# Side-chain swaps in an antibody Fv against a Hyphomicrobiales transposase family protein

The target was a transposase family protein from Hyphomicrobiales: MDPLYDAVPGKPYYAISFRDVPETYILGGRCLICAHVGPVDRHRIERRWGAGEQLRYVGRHLRCLSCGNRVRNHFTIVGCYLNALIFPAAP

The starting Fv, numbered sequentially along each chain (H: heavy, L: light, target residues unprefixed): VH: QVQLVQSGAEVKKPGSSVKVSCKASGYISTYAFISWVRQAPGQGLEWMGRIITLSDKINYAQKFQGRVTITADKSTSTAYMELSSLRSEDTAVYYCAREDYTYWWDIEDEYWGQGTTVTVSS VL: QSVLTQPPSASGTPGQRVTISCSGSSSNIGEDFVNWYQQLPGTAPKLLIYDDNFRARGVPDRFSGSKSGTSASLAISGLQSEDEADYYCAAWDIILGAEVFGGGIKLTVL

Every structure and outcome here reflects a computed prediction of the interface, not a laboratory measurement.

Candidate 1. Following H:R50L, the Fv was predicted to bind about as strongly as the starting design, which remained the reference. The CDR-H2 arginine had sat near two like charges, R63 and R70, whereas leucine only grazed R63. Relieving that repulsion looked sensible but brought no clear benefit.

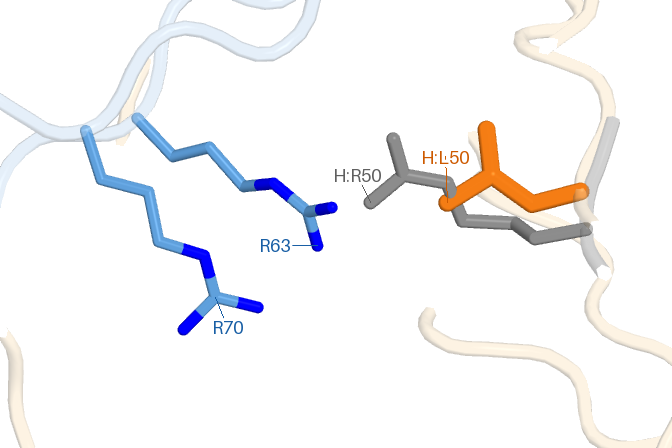
H:R50L beside R63 and R70, with the old side chain gray, the new one orange and target residues blue. Here and below, any dashes link polar atoms that lie close in one sampled model; a bond that most other predictions lack is treated as absent in the text.

Candidate 2. As I read the prediction, L:Y50D was a non-event for binding. The framework tyrosine had rested against R48 on a target helix, and aspartate made a salt bridge to it instead. Perhaps the charge pair merely repaid the lost packing.

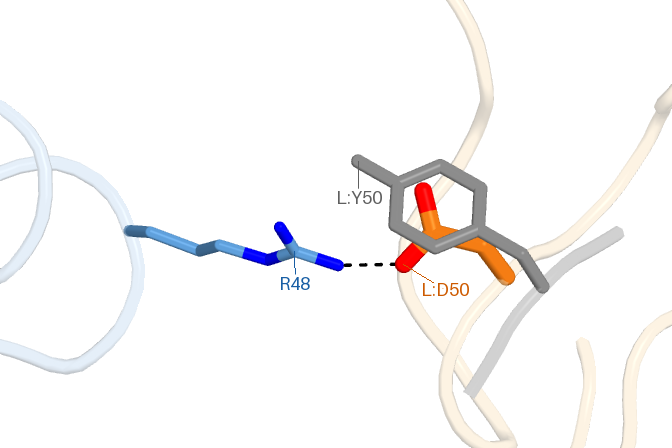
L:Y50D with the target's R48.

Candidate 3. After L:F54K, the binder showed about the same predicted affinity as the reference. The CDR-L2 phenylalanine had covered R48 and W49, and lysine kept only W49. New contacts elsewhere, including a salt bridge from H:E108 to R44, may have made up the difference.

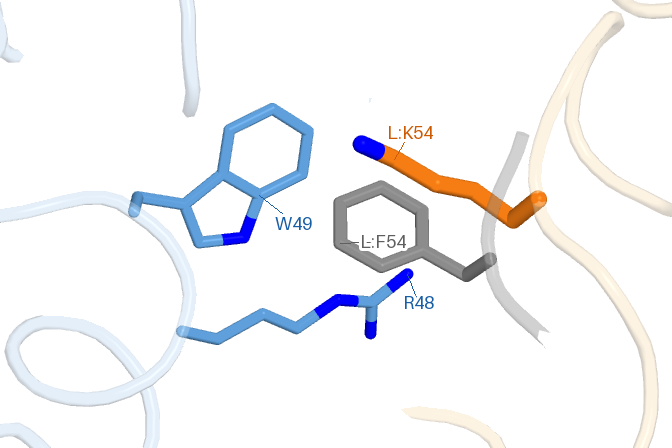
L:F54K with the target's R48 and W49.

Candidate 4. I flagged H:S55D as probably indistinguishable from the reference in modelled binding. The CDR-H2 serine had lain against S66 and hydrogen-bonded to its backbone. Aspartate also hydrogen-bonded to S66, apparently an even trade.

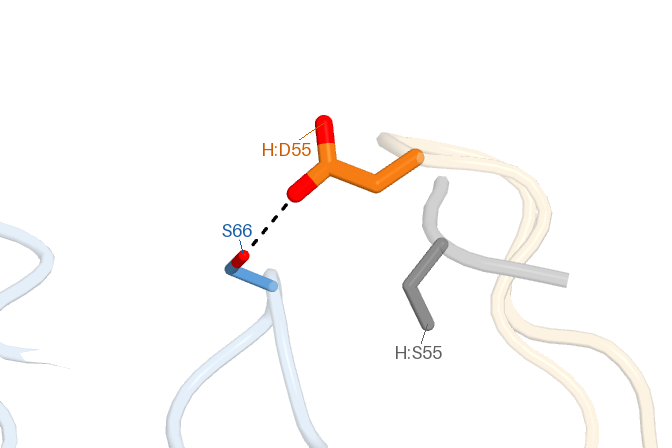
H:S55D with the target's S66.

Candidate 5. Following H:R50W, the Fv was expected to bind about as strongly as before. Tryptophan removed the positive charge near R63 and R70 and settled against R63. Aromatic rings often pair well with arginine, but with leucine also neutral, this position seemed to matter little.

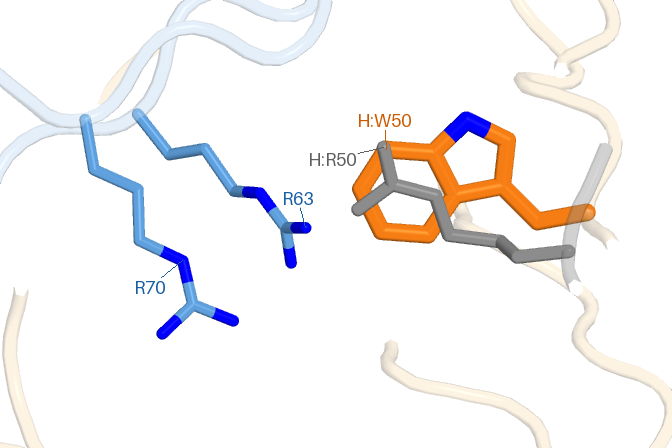
H:R50W with the target's R63 and R70.

Candidate 6. The way I saw it, H:F33D/I52F was a predicted loss for binding. H:F33 in CDR-H1 had packed against R63, L65 and G68, while H:I52 in CDR-H2 had skimmed the loop from L65 to G68. The new complex could not be placed reliably, so its contacts were unknown, and neither swap could be blamed alone.

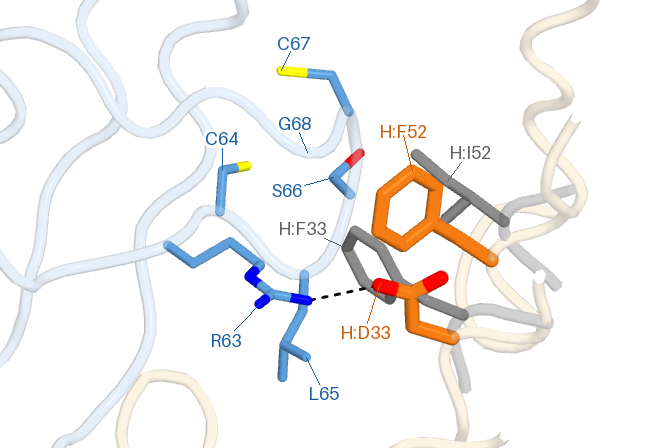
H:F33D/I52F with the target loop from R63 to G68.

Candidate 7. After H:T102K, the binder showed a gain in predicted affinity and became the new reference. The CDR-H3 threonine had made no lasting contact, and lysine only brushed P39. Elsewhere, however, H:Y103 picked up P39, H:W104 reached G29 and H:I52 closed on S66, while H:R50 no longer sat near R63. I inferred an indirect effect on how the loops were seated.

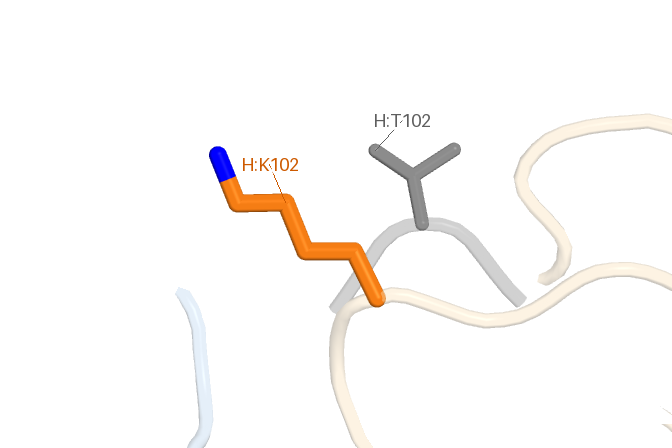
H:T102K, with no target residue near enough to draw.

Candidate 8. I flagged H:E108P as probably far tighter than the reference in the prediction, and it was carried forward. Neither glutamate nor proline held a steady target contact from this CDR-H3 position, so the contacts did not explain the gain. Proline restricts the backbone and may have favored a useful loop shape.

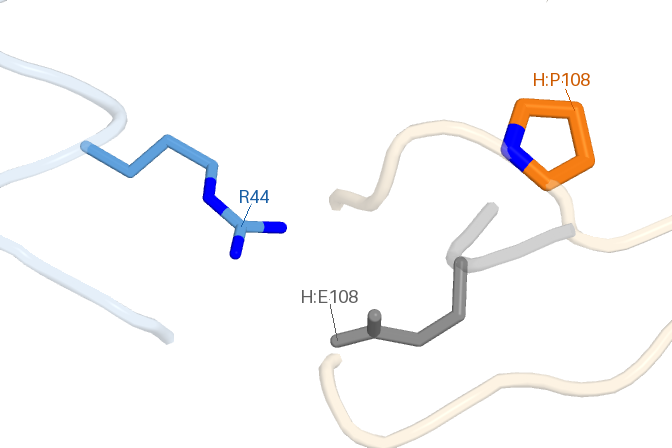
H:E108P with the target's R44.

Candidate 9. Following H:Y103M, the Fv was predicted to bind more weakly than the reference. The CDR-H3 tyrosine had spanned P39, V40 and D41, and methionine let go of D41. A flat ring with a polar tip probably suited this loop better than a flexible chain.

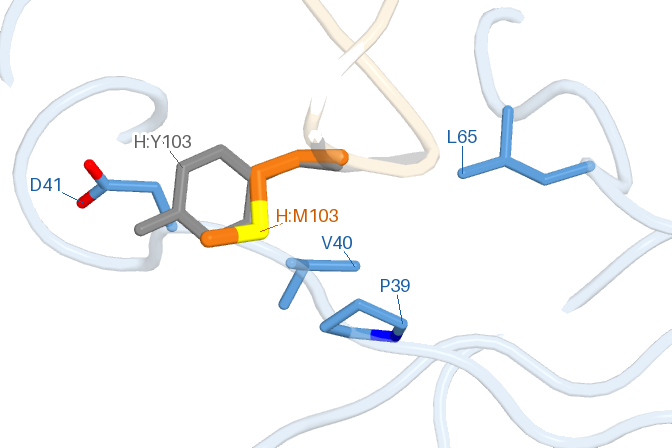
H:Y103M with the target's P39, V40, D41 and L65.

Candidate 10. To my eye, H:W105Y left computed binding essentially unchanged, and the reference stood. This CDR-H3 tryptophan had started out against a patch including G29 to C31 and L62 to C64, but in the current reference it lay on the helical residues R44, I45, R48, W49 and H61. Tyrosine kept all but R44 and added a hydrogen bond to W49, plausibly offsetting its smaller ring.

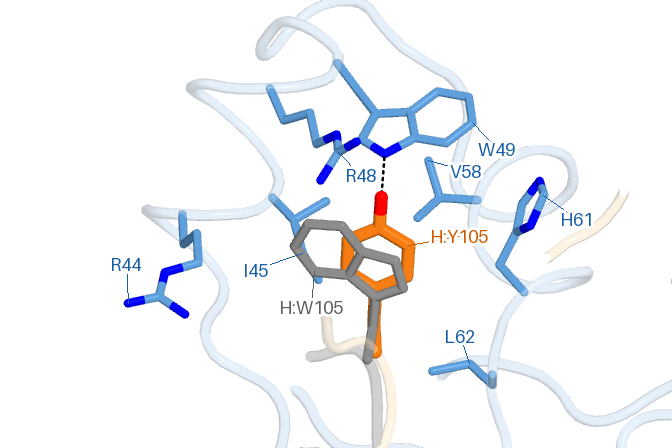
H:W105Y with target residues including R44, I45, R48, W49 and H61.

Candidate 11. After H:W105Y/I107E, the binder gained predicted affinity, and both swaps entered the reference. Tyrosine gave up R44 and R48, fitted against I45, W49, V58 and H61, and hydrogen-bonded to W49. Farther along CDR-H3, isoleucine had grazed R44, while glutamate found no steady partner. Since H:W105Y alone had been neutral, H:I107E seemed to contribute, by itself or with the tyrosine. A negative charge might suit this arginine-rich surface, though no salt bridge appeared.

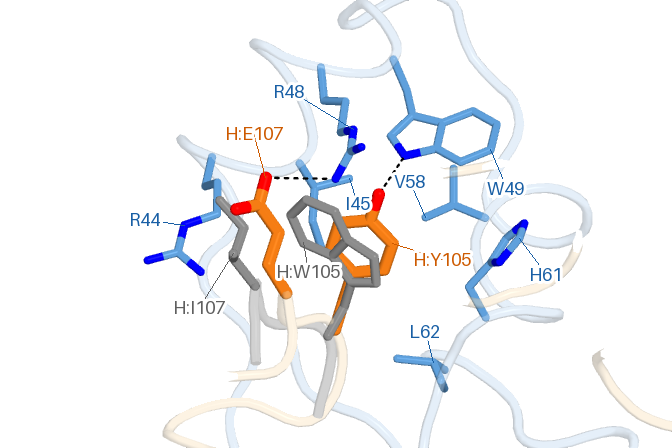
H:W105Y/I107E with target residues including R44, I45, W49, V58 and H61.

Candidate 12. I flagged H:F33L as probably far looser than the reference in modelled binding. Phenylalanine had covered R63, L65 and G68, but leucine scarcely reached R63. H:Y31 also lost L65, and H:Y101 lost its hold on R63 despite gaining a hydrogen bond to the L65 backbone. Hydrophobicity alone appeared insufficient, and the ring may have helped position its neighbors.

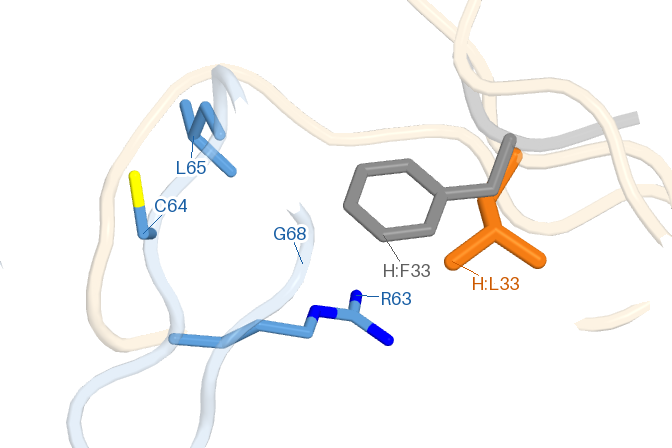
H:F33L with the target's R63, C64, L65 and G68.

Candidate 13. Following H:F33T, the Fv was expected to bind more weakly than the reference. Threonine kept none of the ring's contacts, again suggesting that this loop needed a broad aromatic face. The contacts did not explain why it cost less than leucine.

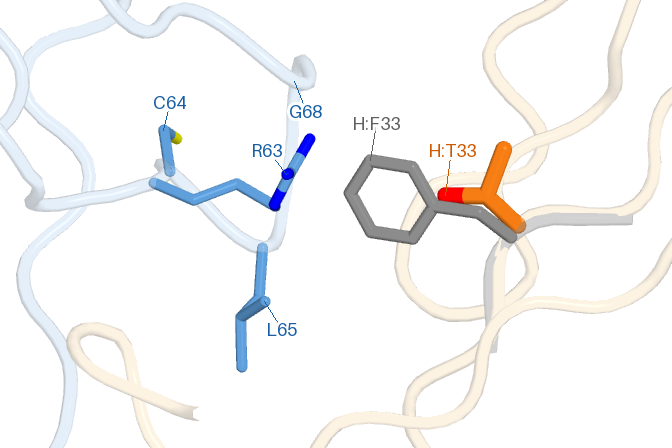
H:F33T with the target's R63, C64, L65 and G68.

Candidate 14. As I read it, H:W104N was a large predicted loss. This CDR-H3 tryptophan had nestled among three target segments: G29 to C31, H36 to P39 and L62 to L65. Asparagine kept the main-chain hydrogen bonds with P39 and R63 and added a bond to the G29 backbone, but its packing shrank to G38 and L65. A polar contact apparently could not replace the broad indole surface.

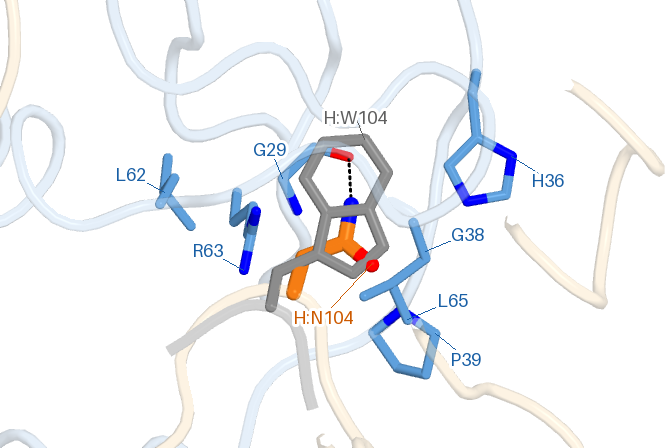
H:W104N with the target's G29, H36, G38, P39, L62, R63 and L65.

Candidate 15. After H:I52H/L:D32W, the binder showed a loss in computed affinity relative to the reference. Isoleucine had rested on S66 and C67, whereas histidine lay on C67 and G68. Nearby, H:S55 lost its packing and hydrogen bond at S66, and H:F33 lost L65. In CDR-L1, tryptophan kept the aspartate's contact with R70 and added V71. I suspected the disturbed grip around S66, but neither swap was tested alone.

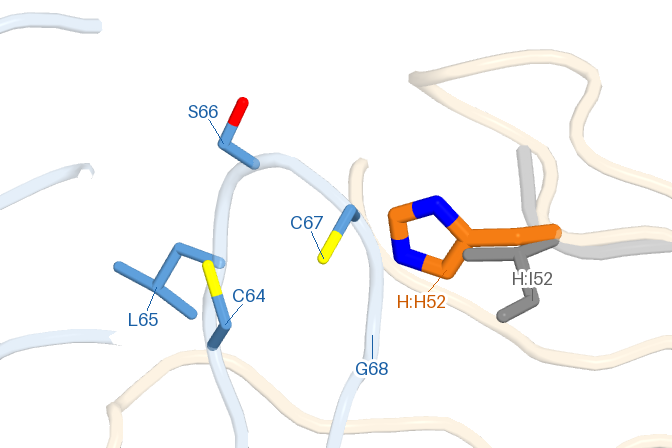
H:I52H with target residues C64 to G68, the old binder laid onto the new pose.

Candidate 16. I flagged H:Y103M/W104S as probably much looser than the reference in the prediction. Methionine lost P39, and serine retained packing only against G38 and L65, with a hydrogen bond to H36. The main-chain bonds to P39 and R63 disappeared, and H:Y105 lost I45 and its hydrogen bond to W49. Both positions had been sensitive separately, so both swaps may have contributed.

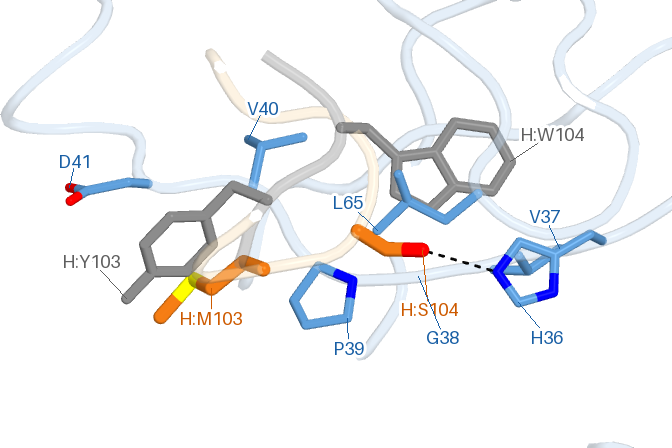
H:Y103M/W104S with target residues H36 to D41 and L65.

Candidate 17. Following H:Y101S/Y105F, the Fv was predicted to bind far more weakly than the reference. In CDR-H3, H:S101 still hydrogen-bonded to R63 but lacked the tyrosine's packing against R63 and L65. H:F105 did the reverse, keeping its packing but losing the hydrogen bond to W49. The cost of the missing ring could not be separated from that of the missing hydroxyl.

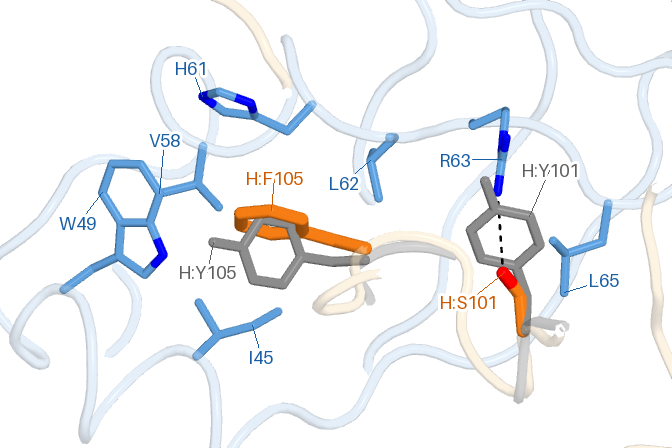
H:Y101S/Y105F with target residues including I45, W49, H61, R63 and L65.

The best design was candidate 11, which carried H:T102K/W105Y/I107E/E108P and was predicted to bind far better than the start: VH: QVQLVQSGAEVKKPGSSVKVSCKASGYISTYAFISWVRQAPGQGLEWMGRIITLSDKINYAQKFQGRVTITADKSTSTAYMELSSLRSEDTAVYYCAREDYKYWYDEPDEYWGQGTTVTVSS VL: QSVLTQPPSASGTPGQRVTISCSGSSSNIGEDFVNWYQQLPGTAPKLLIYDDNFRARGVPDRFSGSKSGTSASLAISGLQSEDEADYYCAAWDIILGAEVFGGGIKLTVL

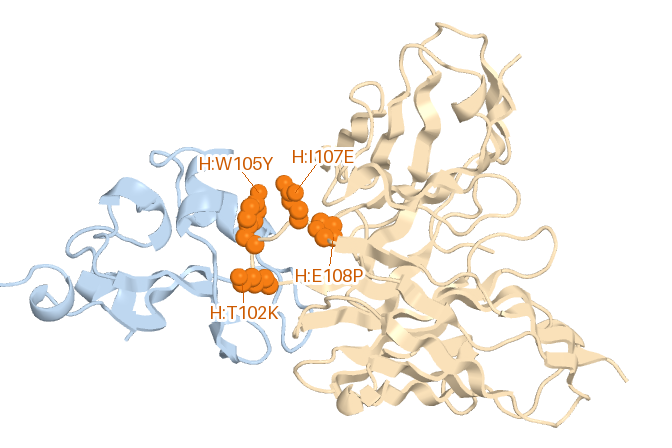
The whole final complex, with the target pale blue, the binder pale orange and side chains that differ from the start as orange spheres.

Against this target, the predictions favored an interface built on aromatic side chains. The clearest cases were tryptophan at H:104, between the target's strands and the L62 to L65 loop, and phenylalanine at H:33, over R63, L65 and G68. Tyrosine was preferred at H:103 along P39 to D41. With less direct evidence, it also suited H:101 against R63 and L65, and H:105 against the helices, where it hydrogen-bonded to W49.

Around that core, the predictions favored lysine at H:102, proline at H:108 and, alongside H:Y105, glutamate at H:107, although these made little or no direct contact. Keeping H:I52 and H:S55 against S66 also appeared useful. Acidic side chains met the target's arginines, with H:D106 at R44, L:E31 at R72 and L:D51 at R70, yet simple charge matching at H:50 or L:50 brought no clear gain. The main thing to avoid was trading the central rings for smaller or more flexible side chains, even ones that offered a new hydrogen bond.